# Mutating a minibinder against integration host factor subunit beta

The target is integration host factor subunit beta from Gammaproteobacteria.

Target sequence: MTKSELIERIADRQDQLSAKDVELAVKLILEYMSRMLAAGDRIEVRGFGSFSLHYREPRMGRNPKTGEPVELEGKYVPHFKPGKEMRDRVNDSI

Starting binder: SAYKRELLRLYREFERMGQRFGEALARVVNTGEIDLDEIIDRFKAVARAKRRVEEQLERVRREREAAQ

Folding the sequences together gives this model.
């Protein structure tokens, strides 16, 4: 499936989000996946902010209802940071 | 002022929505499965939250100018 075909299918299945916003979402998905394969560089999206992943190591936890030990598998967890322009405007306004 | 308190509230909501969208993207990596409906819905929430912050920034700016 090409990027254009994906964008069209998404635009057809949702409310009046602009085609530009749909294109941005598809671009984020593709870039995010690509960056992870290339060693997890931060993905920055102009006008929105940045996304990054970090690996959380496997660890032991407990079932809060039974108290029994539960192995928590390692996984990638996200971090979103609003763009600098937005952060600066908000900080200067409060 | 009430305008500034609302701005901070909307900004925190924008942070939360961005984080939730990021979680949907991370699920693709962690599971190998792509749920387009979830991803689109969460992106729509981020876009709405961002717009609300932008609109509130304009309201705070106008309040400051009116007070001068």
């Amino acid at each position: 499936m090409t990027k254009s075909e994906l964008i069209e299918r998404i635009a057809d299945r949702q409310d009046q989000l602009s085609a530009k916003d749909v294109e941005l979402a598809v671009k984020l998905i593709l870039e995010y996946m690509s960056r992870m394969l290339a060693a997890g560089d931060r993905i920055e999206v102009r006008g929105f902010g940045s996304f990054s992943l970090h690996y959380r190591e496997p660890r032991m936890g407990r079932n809060p209802k039974t108290g029994e030990p539960v192995e928590l598998e390692g996984k990638y967890v996200p971090h979103f940071k609003p763009g600098k322009e937005m952060r600066d405007r908000v900080n200067d306004s409060i | 002022s009430a305008y500034k308190r609302e701005l901070l509230r909307l900004y925190r909501e924008f942070e939360r929505m961005g984080q939730r969208f990021g979680e949907a993207l991370a699920r693709v990596v962690n599971t190998g499965e792509i749920d387009l409906d979830e991803i689109i819905d969460r992106f729509k929430a981020v876009a709405r939250a961002k717009r609300r912050v932008e609109e509130q920034l304009e309201r705070v700016r106008r309040e400051r100018e009116a007070a001068q």

All structures here are computed, and every statement about binding rests on a prediction of the interface rather than a measurement.

## Mutant 1

How does L7F/V29Y compare with the starting binder?

Result: The pair is predicted to be severely damaging. Binder Leu7 originally lies against target Val90 and Ile94, and binder Val29 against target Met36, Leu53 and Tyr76. Either aromatic ring might crowd its site, but the mutant has no reliable placement to inspect.

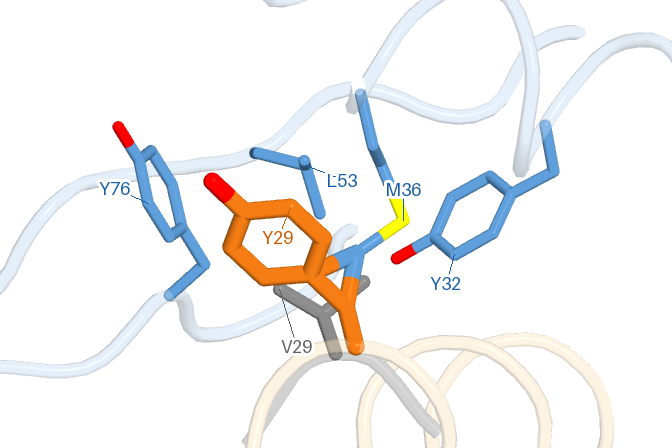
V29Y beside target Tyr32, Met36, Leu53 and Tyr76, with the old side chain gray, the new one orange and target residues blue. Each close-up shows one of several predicted models, with close polar atoms joined by dashes; the text counts only contacts that most of the models share.

## Mutant 2

What does L25R/A26S/V29A do?

Result: Predicted binding falls steeply, and no dependable complex emerges. The original binder side chains meet target Tyr32, Pro78 and the Leu53 patch, respectively. Adding charge and polarity while shortening Val29 probably weakens this hydrophobic packing.

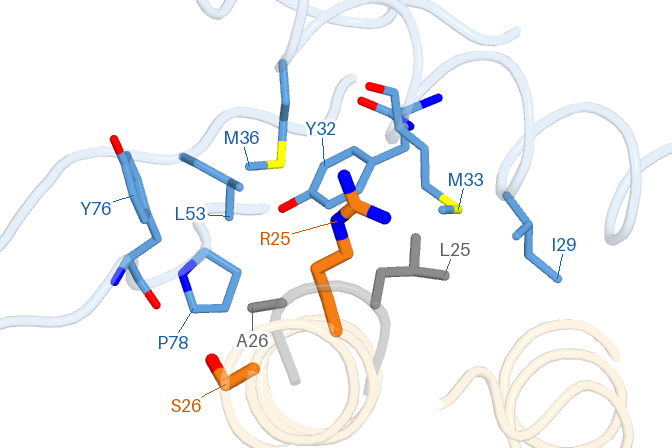
L25R/A26S superimposed on the earlier pose, near target Tyr32, Met33 and Pro78.

## Mutant 3

How does I39M/I40A/L57I, in the second helix, fare?

Result: It is predicted to boost binding and becomes the current lead. Binder residue 39 moves from target Ile29 to Leu30, residue 40 gives up target Ile10, and residue 57 keeps target Arg89 but leaves Val90. Binder Lys4 and Leu8 now reach target Ile94. The benefit may come from resettling the helices, and no single mutation can claim it.

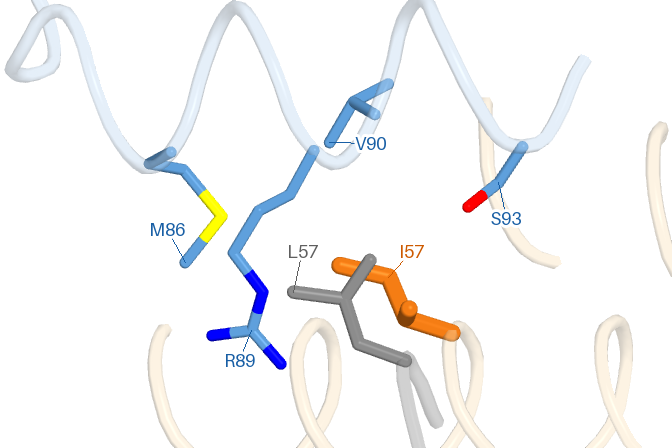
L57I with target Met86, Arg89, Val90 and Ser93.

## Mutant 4

What follows from G18V/Q19M/K50R?

Result: By the model, this mutant is far less likely to bind, and its position is uncertain. In the current lead, Gln19 hydrogen-bonds to the backbone of target Pro78 and Phe80, which methionine's side chain cannot replicate. Valine also adds bulk near target Phe51 and Phe80, while arginine alters the residue facing target Gly47 and Phe48.

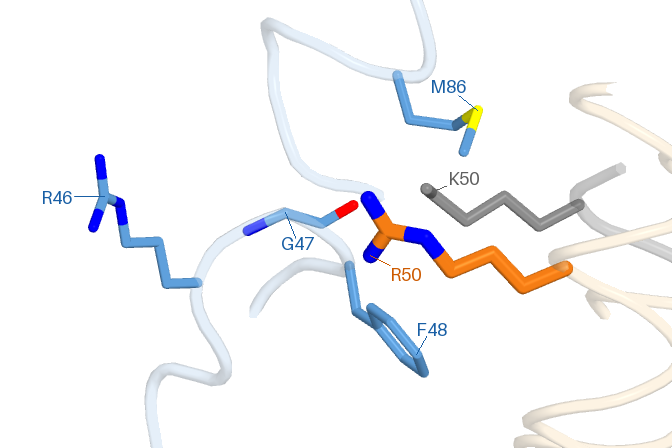
K50R with target Arg46, Gly47, Phe48 and Met86.

## Mutant 5

What is the effect of K4R/Q19I/N30A?

Result: These mutations are predicted to diminish binding sharply, leaving no credible pose. Binder Lys4 normally touches target Ile94, but the likelier trouble lies elsewhere. Both binder amides, Gln19 and Asn30, are removed, and with them the means of hydrogen-bonding to the target backbone at Tyr76, Pro78 and Phe80.

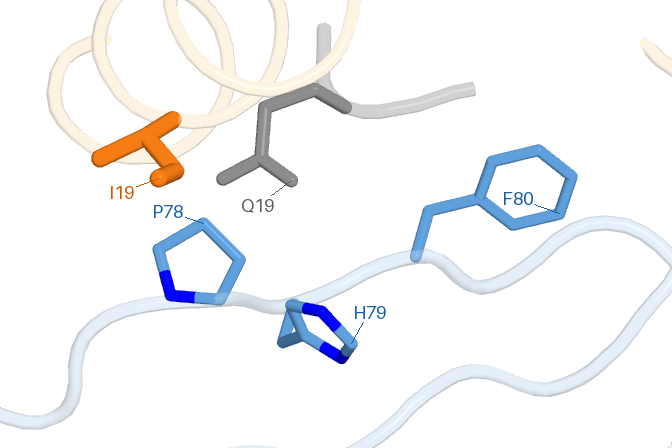
Q19I overlaid on the earlier pose, beside target Pro78, His79 and Phe80.

## Mutant 6

How does Q19F/V46I compare with the current lead?

Result: It is predicted to be highly damaging. Binder Phe19 still touches target Pro78 but loses glutamine's hydrogen bonds, and binder Ile46 meets target Phe48 just as valine does. The pose shifts, taking binder Ala26 off target Pro78. Packing at position 19 seems a poor substitute for polar anchoring.

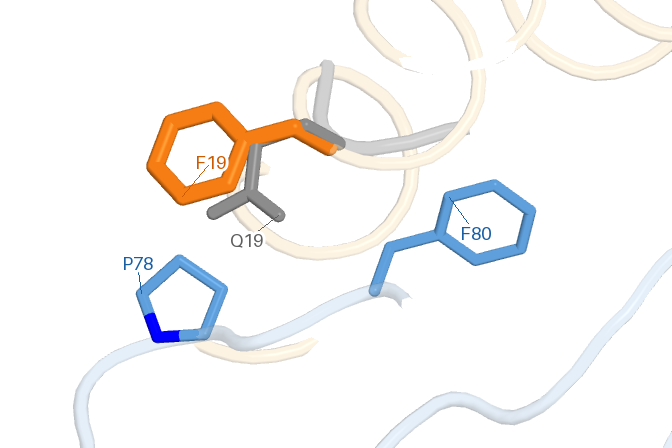
Q19F near target Pro78 and Phe80, with the old binder superimposed on the new pose.

## Mutant 7

What happens with Q19R/G22D/V29K?

Result: The model makes binding much less likely and cannot place the binder with confidence. Beyond replacing the binder's Gln19 anchor, the mutant puts a carboxylate close to nonpolar target Phe51, Leu53 and Pro78, a plausible burial penalty. Lysine replaces a valine touching target Ser34, Leu53 and Tyr76, but its own effect is unresolved.

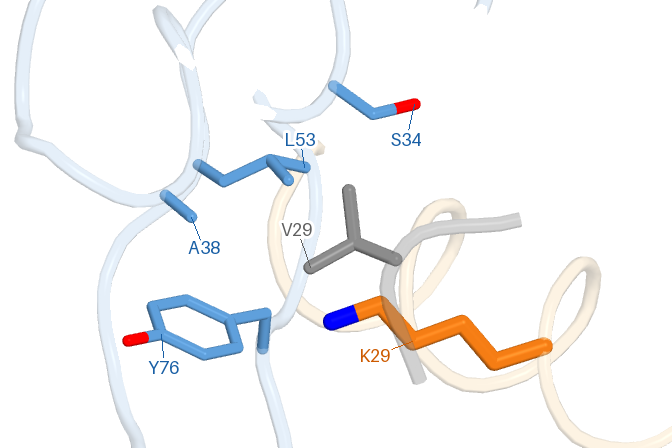
V29K overlaid on the earlier pose, with target Ser34, Ala38, Leu53 and Tyr76.

## Mutant 8

Where does L8G/E23A/F43A leave the design?

Result: Predicted binding is greatly diminished. Binder residue 8 loses target Ile94, residue 43 loses target Phe48, and residue 23 only grazes target Pro78. These truncations strip packing from separate sites, and glycine may also loosen the first helix.

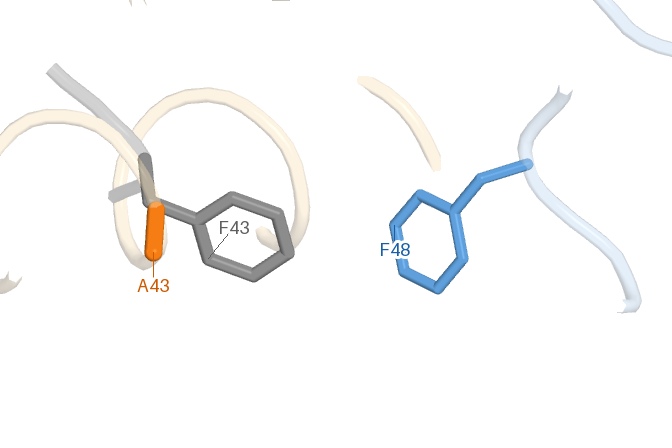
F43A beside target Phe48.

## Mutant 9

What does V29K/V46F do?

Result: The pair is predicted to be advantageous and is carried forward as the current lead. Binder Phe46 reaches target Phe48, Phe51 and Phe80, where valine meets only Phe48, apparently filling out an aromatic cluster. Binder Lys29 keeps the packing on target Leu53 and Tyr76 and hydrogen-bonds to the backbone of target Ala38. The contributions are inseparable, but Lys29 alone seems unlikely to explain mutant 7.

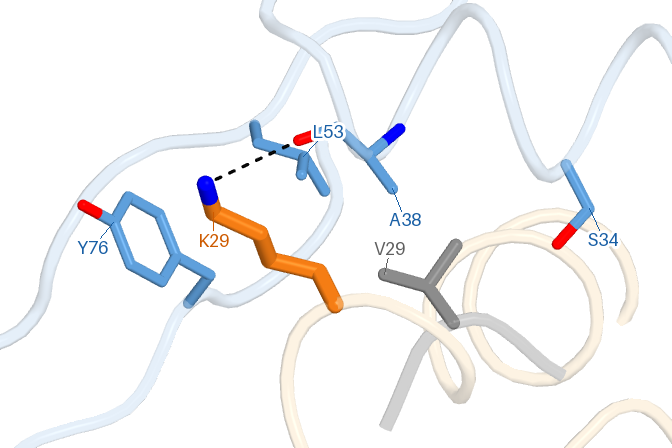
V29K with target Ser34, Ala38, Leu53 and Tyr76.

## Mutant 10

How does the binder respond to F14M/V28M/F46M?

Result: A large loss of binding is predicted. Binder residue 14 keeps target Pro82 but trades Phe48 and Phe80 for Met86, while binder Met28 settles against target Ser34. Binder Met46 retains all of phenylalanine's partners. Flexible chains may fill this aromatic site less well than rigid rings do.

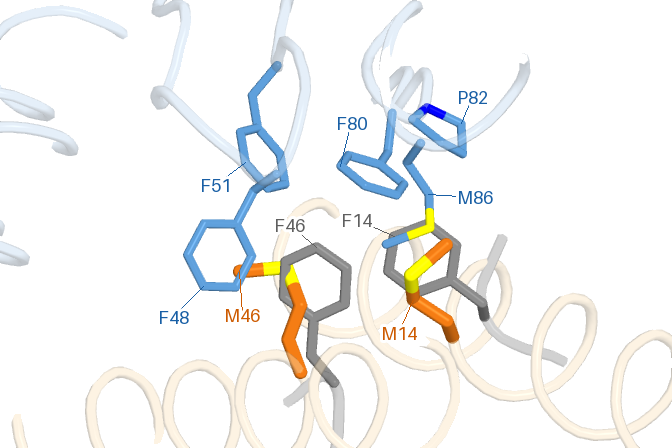
F14M/F46M among target Phe48, Phe51, Phe80, Pro82 and Met86.

## Mutant 11

What comes of K4R/I57L?

Result: It is predicted to be tolerated, with about the same outcome, so the current lead stays. Binder residue 4 exchanges packing on target Ile94 for a hydrogen bond to the backbone of target Ser93. Binder Leu57 keeps target Arg89 and regains Val90. This end of the interface appears to accept conservative swaps.

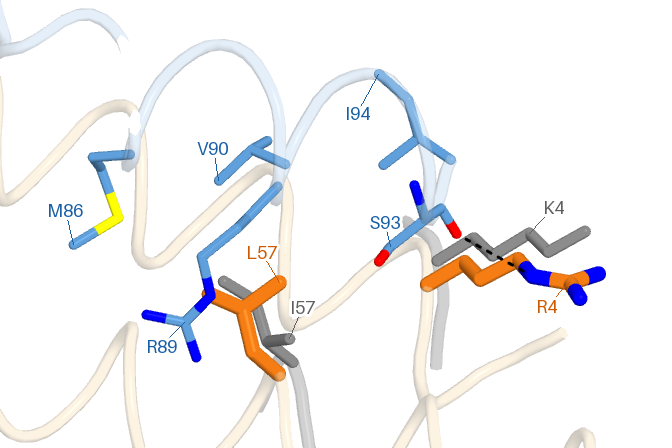
K4R/I57L with target Arg89, Val90, Ser93 and Ile94.

## Mutant 12

How does G22L/F43V perform?

Result: By the model, it is much less likely to bind. Unlike glycine, binder Leu22 presses against target Phe51, Leu53, Pro78, His79 and Phe80. However, binder Val43 no longer holds target Phe48, binder Phe21 leaves target Leu30 and Met33, and binder Lys29 loses its hydrogen bond. Leucine may act as a wedge, though the missing ring could matter as much.

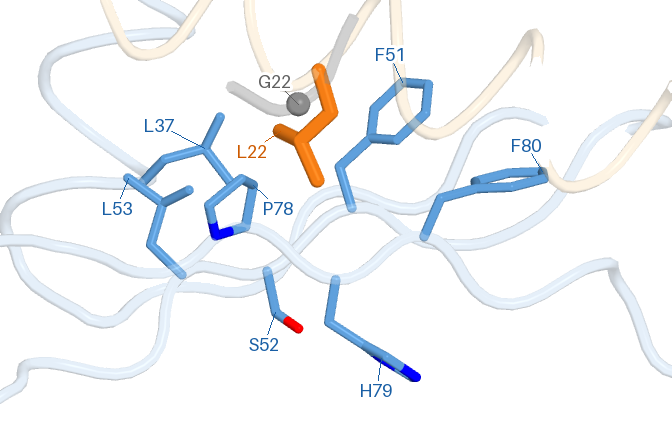
G22L with target Phe51, Leu53, Pro78, His79 and Phe80.

## Mutant 13

What is the effect of Y11I/I57R?

Result: The combination is predicted to be very damaging. Binder residue 11 abandons target Pro82, Met86 and Val90 for Asp88, and binder residue 57 leaves target Arg89 to hydrogen-bond with the backbone of target Glu85. Binder Lys4, Leu7 and Phe14 also lose contacts. The new bond seems unable to repay the lost hydrophobic packing.

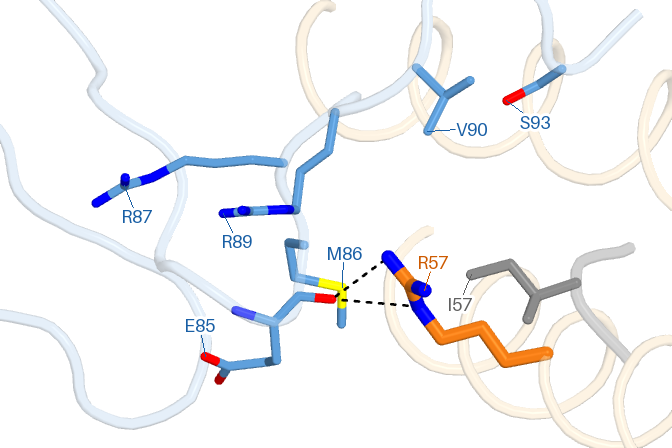
I57R near target Glu85, Met86, Arg89 and Val90.

## Mutant 14

What happens with K4H/K50N?

Result: It is predicted to diminish binding. Binder His4 keeps target Ile94 and hydrogen-bonds to the backbone of target Ser93. Binder Asn50 keeps target Phe48 and swaps packing on target Gly47 for a bond to its backbone. Farther away, binder Phe21 loses target Leu30 and binder Leu25 loses target Ser34, but the local contacts do not explain the decline.

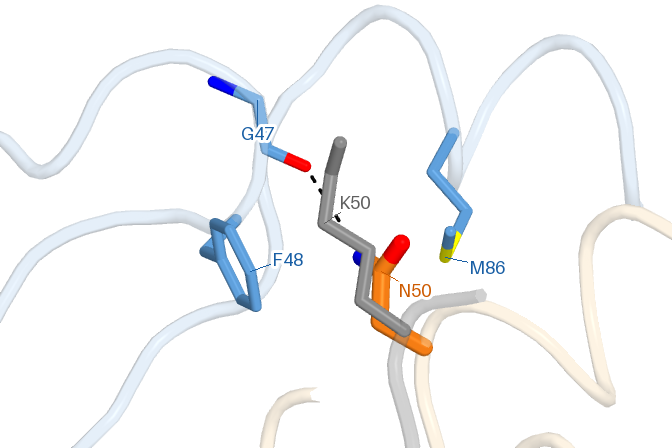
K50N with target Gly47, Phe48 and Met86.

## Mutant 15

How does K4L/E15G/F46I fare?

Result: Predicted binding drops heavily, with no trustworthy pose. Isoleucine probably cannot span target Phe48, Phe51 and Phe80 as binder Phe46 does. Binder Glu15 only brushes the target, yet glycine there could destabilize the helix. The effect of leucine beside target Ile94 is unknown.

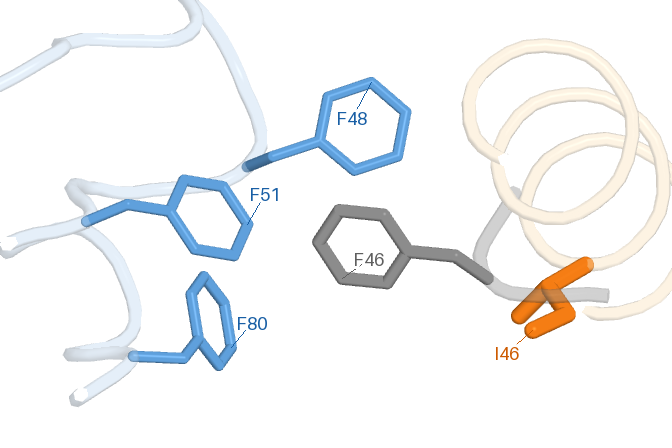
F46I superimposed on the earlier pose, with target Phe48, Phe51 and Phe80.

## Mutant 16

What does G18Y/K29M/R64L do?

Result: The model finds it far less likely to bind and gives no secure placement. Tyrosine may not fit where binder Gly18 lies near target Phe51 and Phe80. The other mutations remove side chains that hydrogen-bond to the target backbone: binder Lys29 at target Ala38, and binder Arg64 at target Asp92 and Ser93.

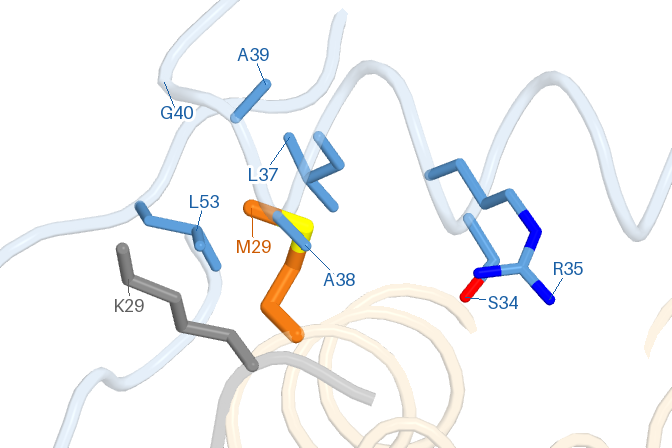
K29M overlaid on the earlier pose, near target Ser34, Leu37, Ala38 and Leu53.

## Mutant 17

How does N30S/E54N compare with the current lead?

Result: It is predicted to be damaging. Binder Asn30 lies against target Lys75 and Tyr76 and bonds to the latter's backbone, whereas serine, probably too short, makes no lasting contact. Binder Asn54 forms a hydrogen bond with target Arg89, which glutamate only skims, but this apparently does not compensate.

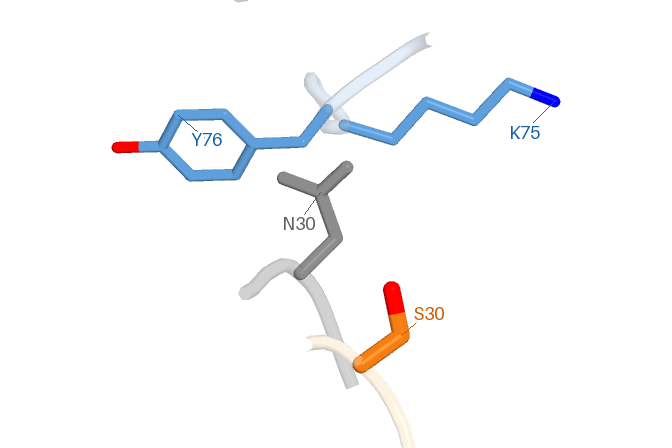
N30S beside target Lys75 and Tyr76.

## The best design

Mutant 9, carrying V29K/I39M/I40A/V46F/L57I, is the best overall. It is predicted to bind far better than the starting binder, with a confidently modelled interface.

Final binder: SAYKRELLRLYREFERMGQRFGEALARVKNTGEIDLDEMADRFKAFARAKRRVEEQIERVRREREAAQ

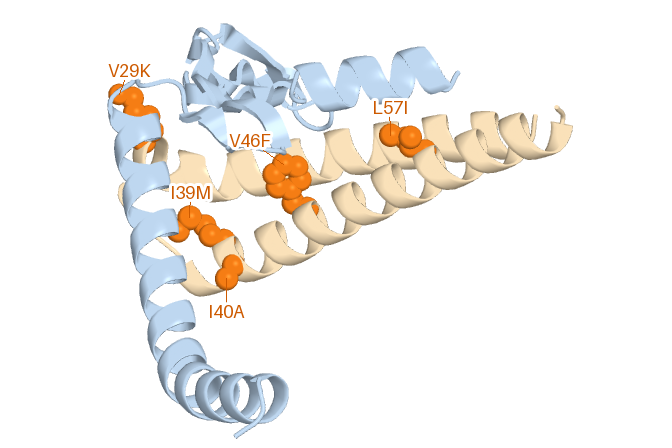
The final complex, with the target pale blue, the binder pale orange and side chains that differ from the start as orange spheres.

## What this target wants

Since every mutant combines mutations, preferences at single positions are inferences. The predictions favor an aromatic core: binder Phe14, Phe21, Phe43 and Phe46 around target Phe48, Phe51 and Phe80, with binder Tyr11 covering target Pro82, Met86 and Val90. Aliphatic side chains extend it, with binder Leu7, Leu8 and isoleucine or leucine at 57 facing the target's C-terminal end, and binder Leu25 and Met39 facing the target helix that carries Leu30 and Met33.

They also favor polar side chains that reach the target backbone: binder Gln19 and Asn30 along the strand from target Tyr76 to Phe80, binder Lys29 at target Ala38, and binder Arg64 at target Asp92 and Ser93. Binder position 4 accepts lysine or arginine.

The predictions disfavor replacing the binder's core rings or Gln19, shortening Asn30, enlarging Gly18 or Gly22, and gaining a hydrogen bond at the expense of established packing.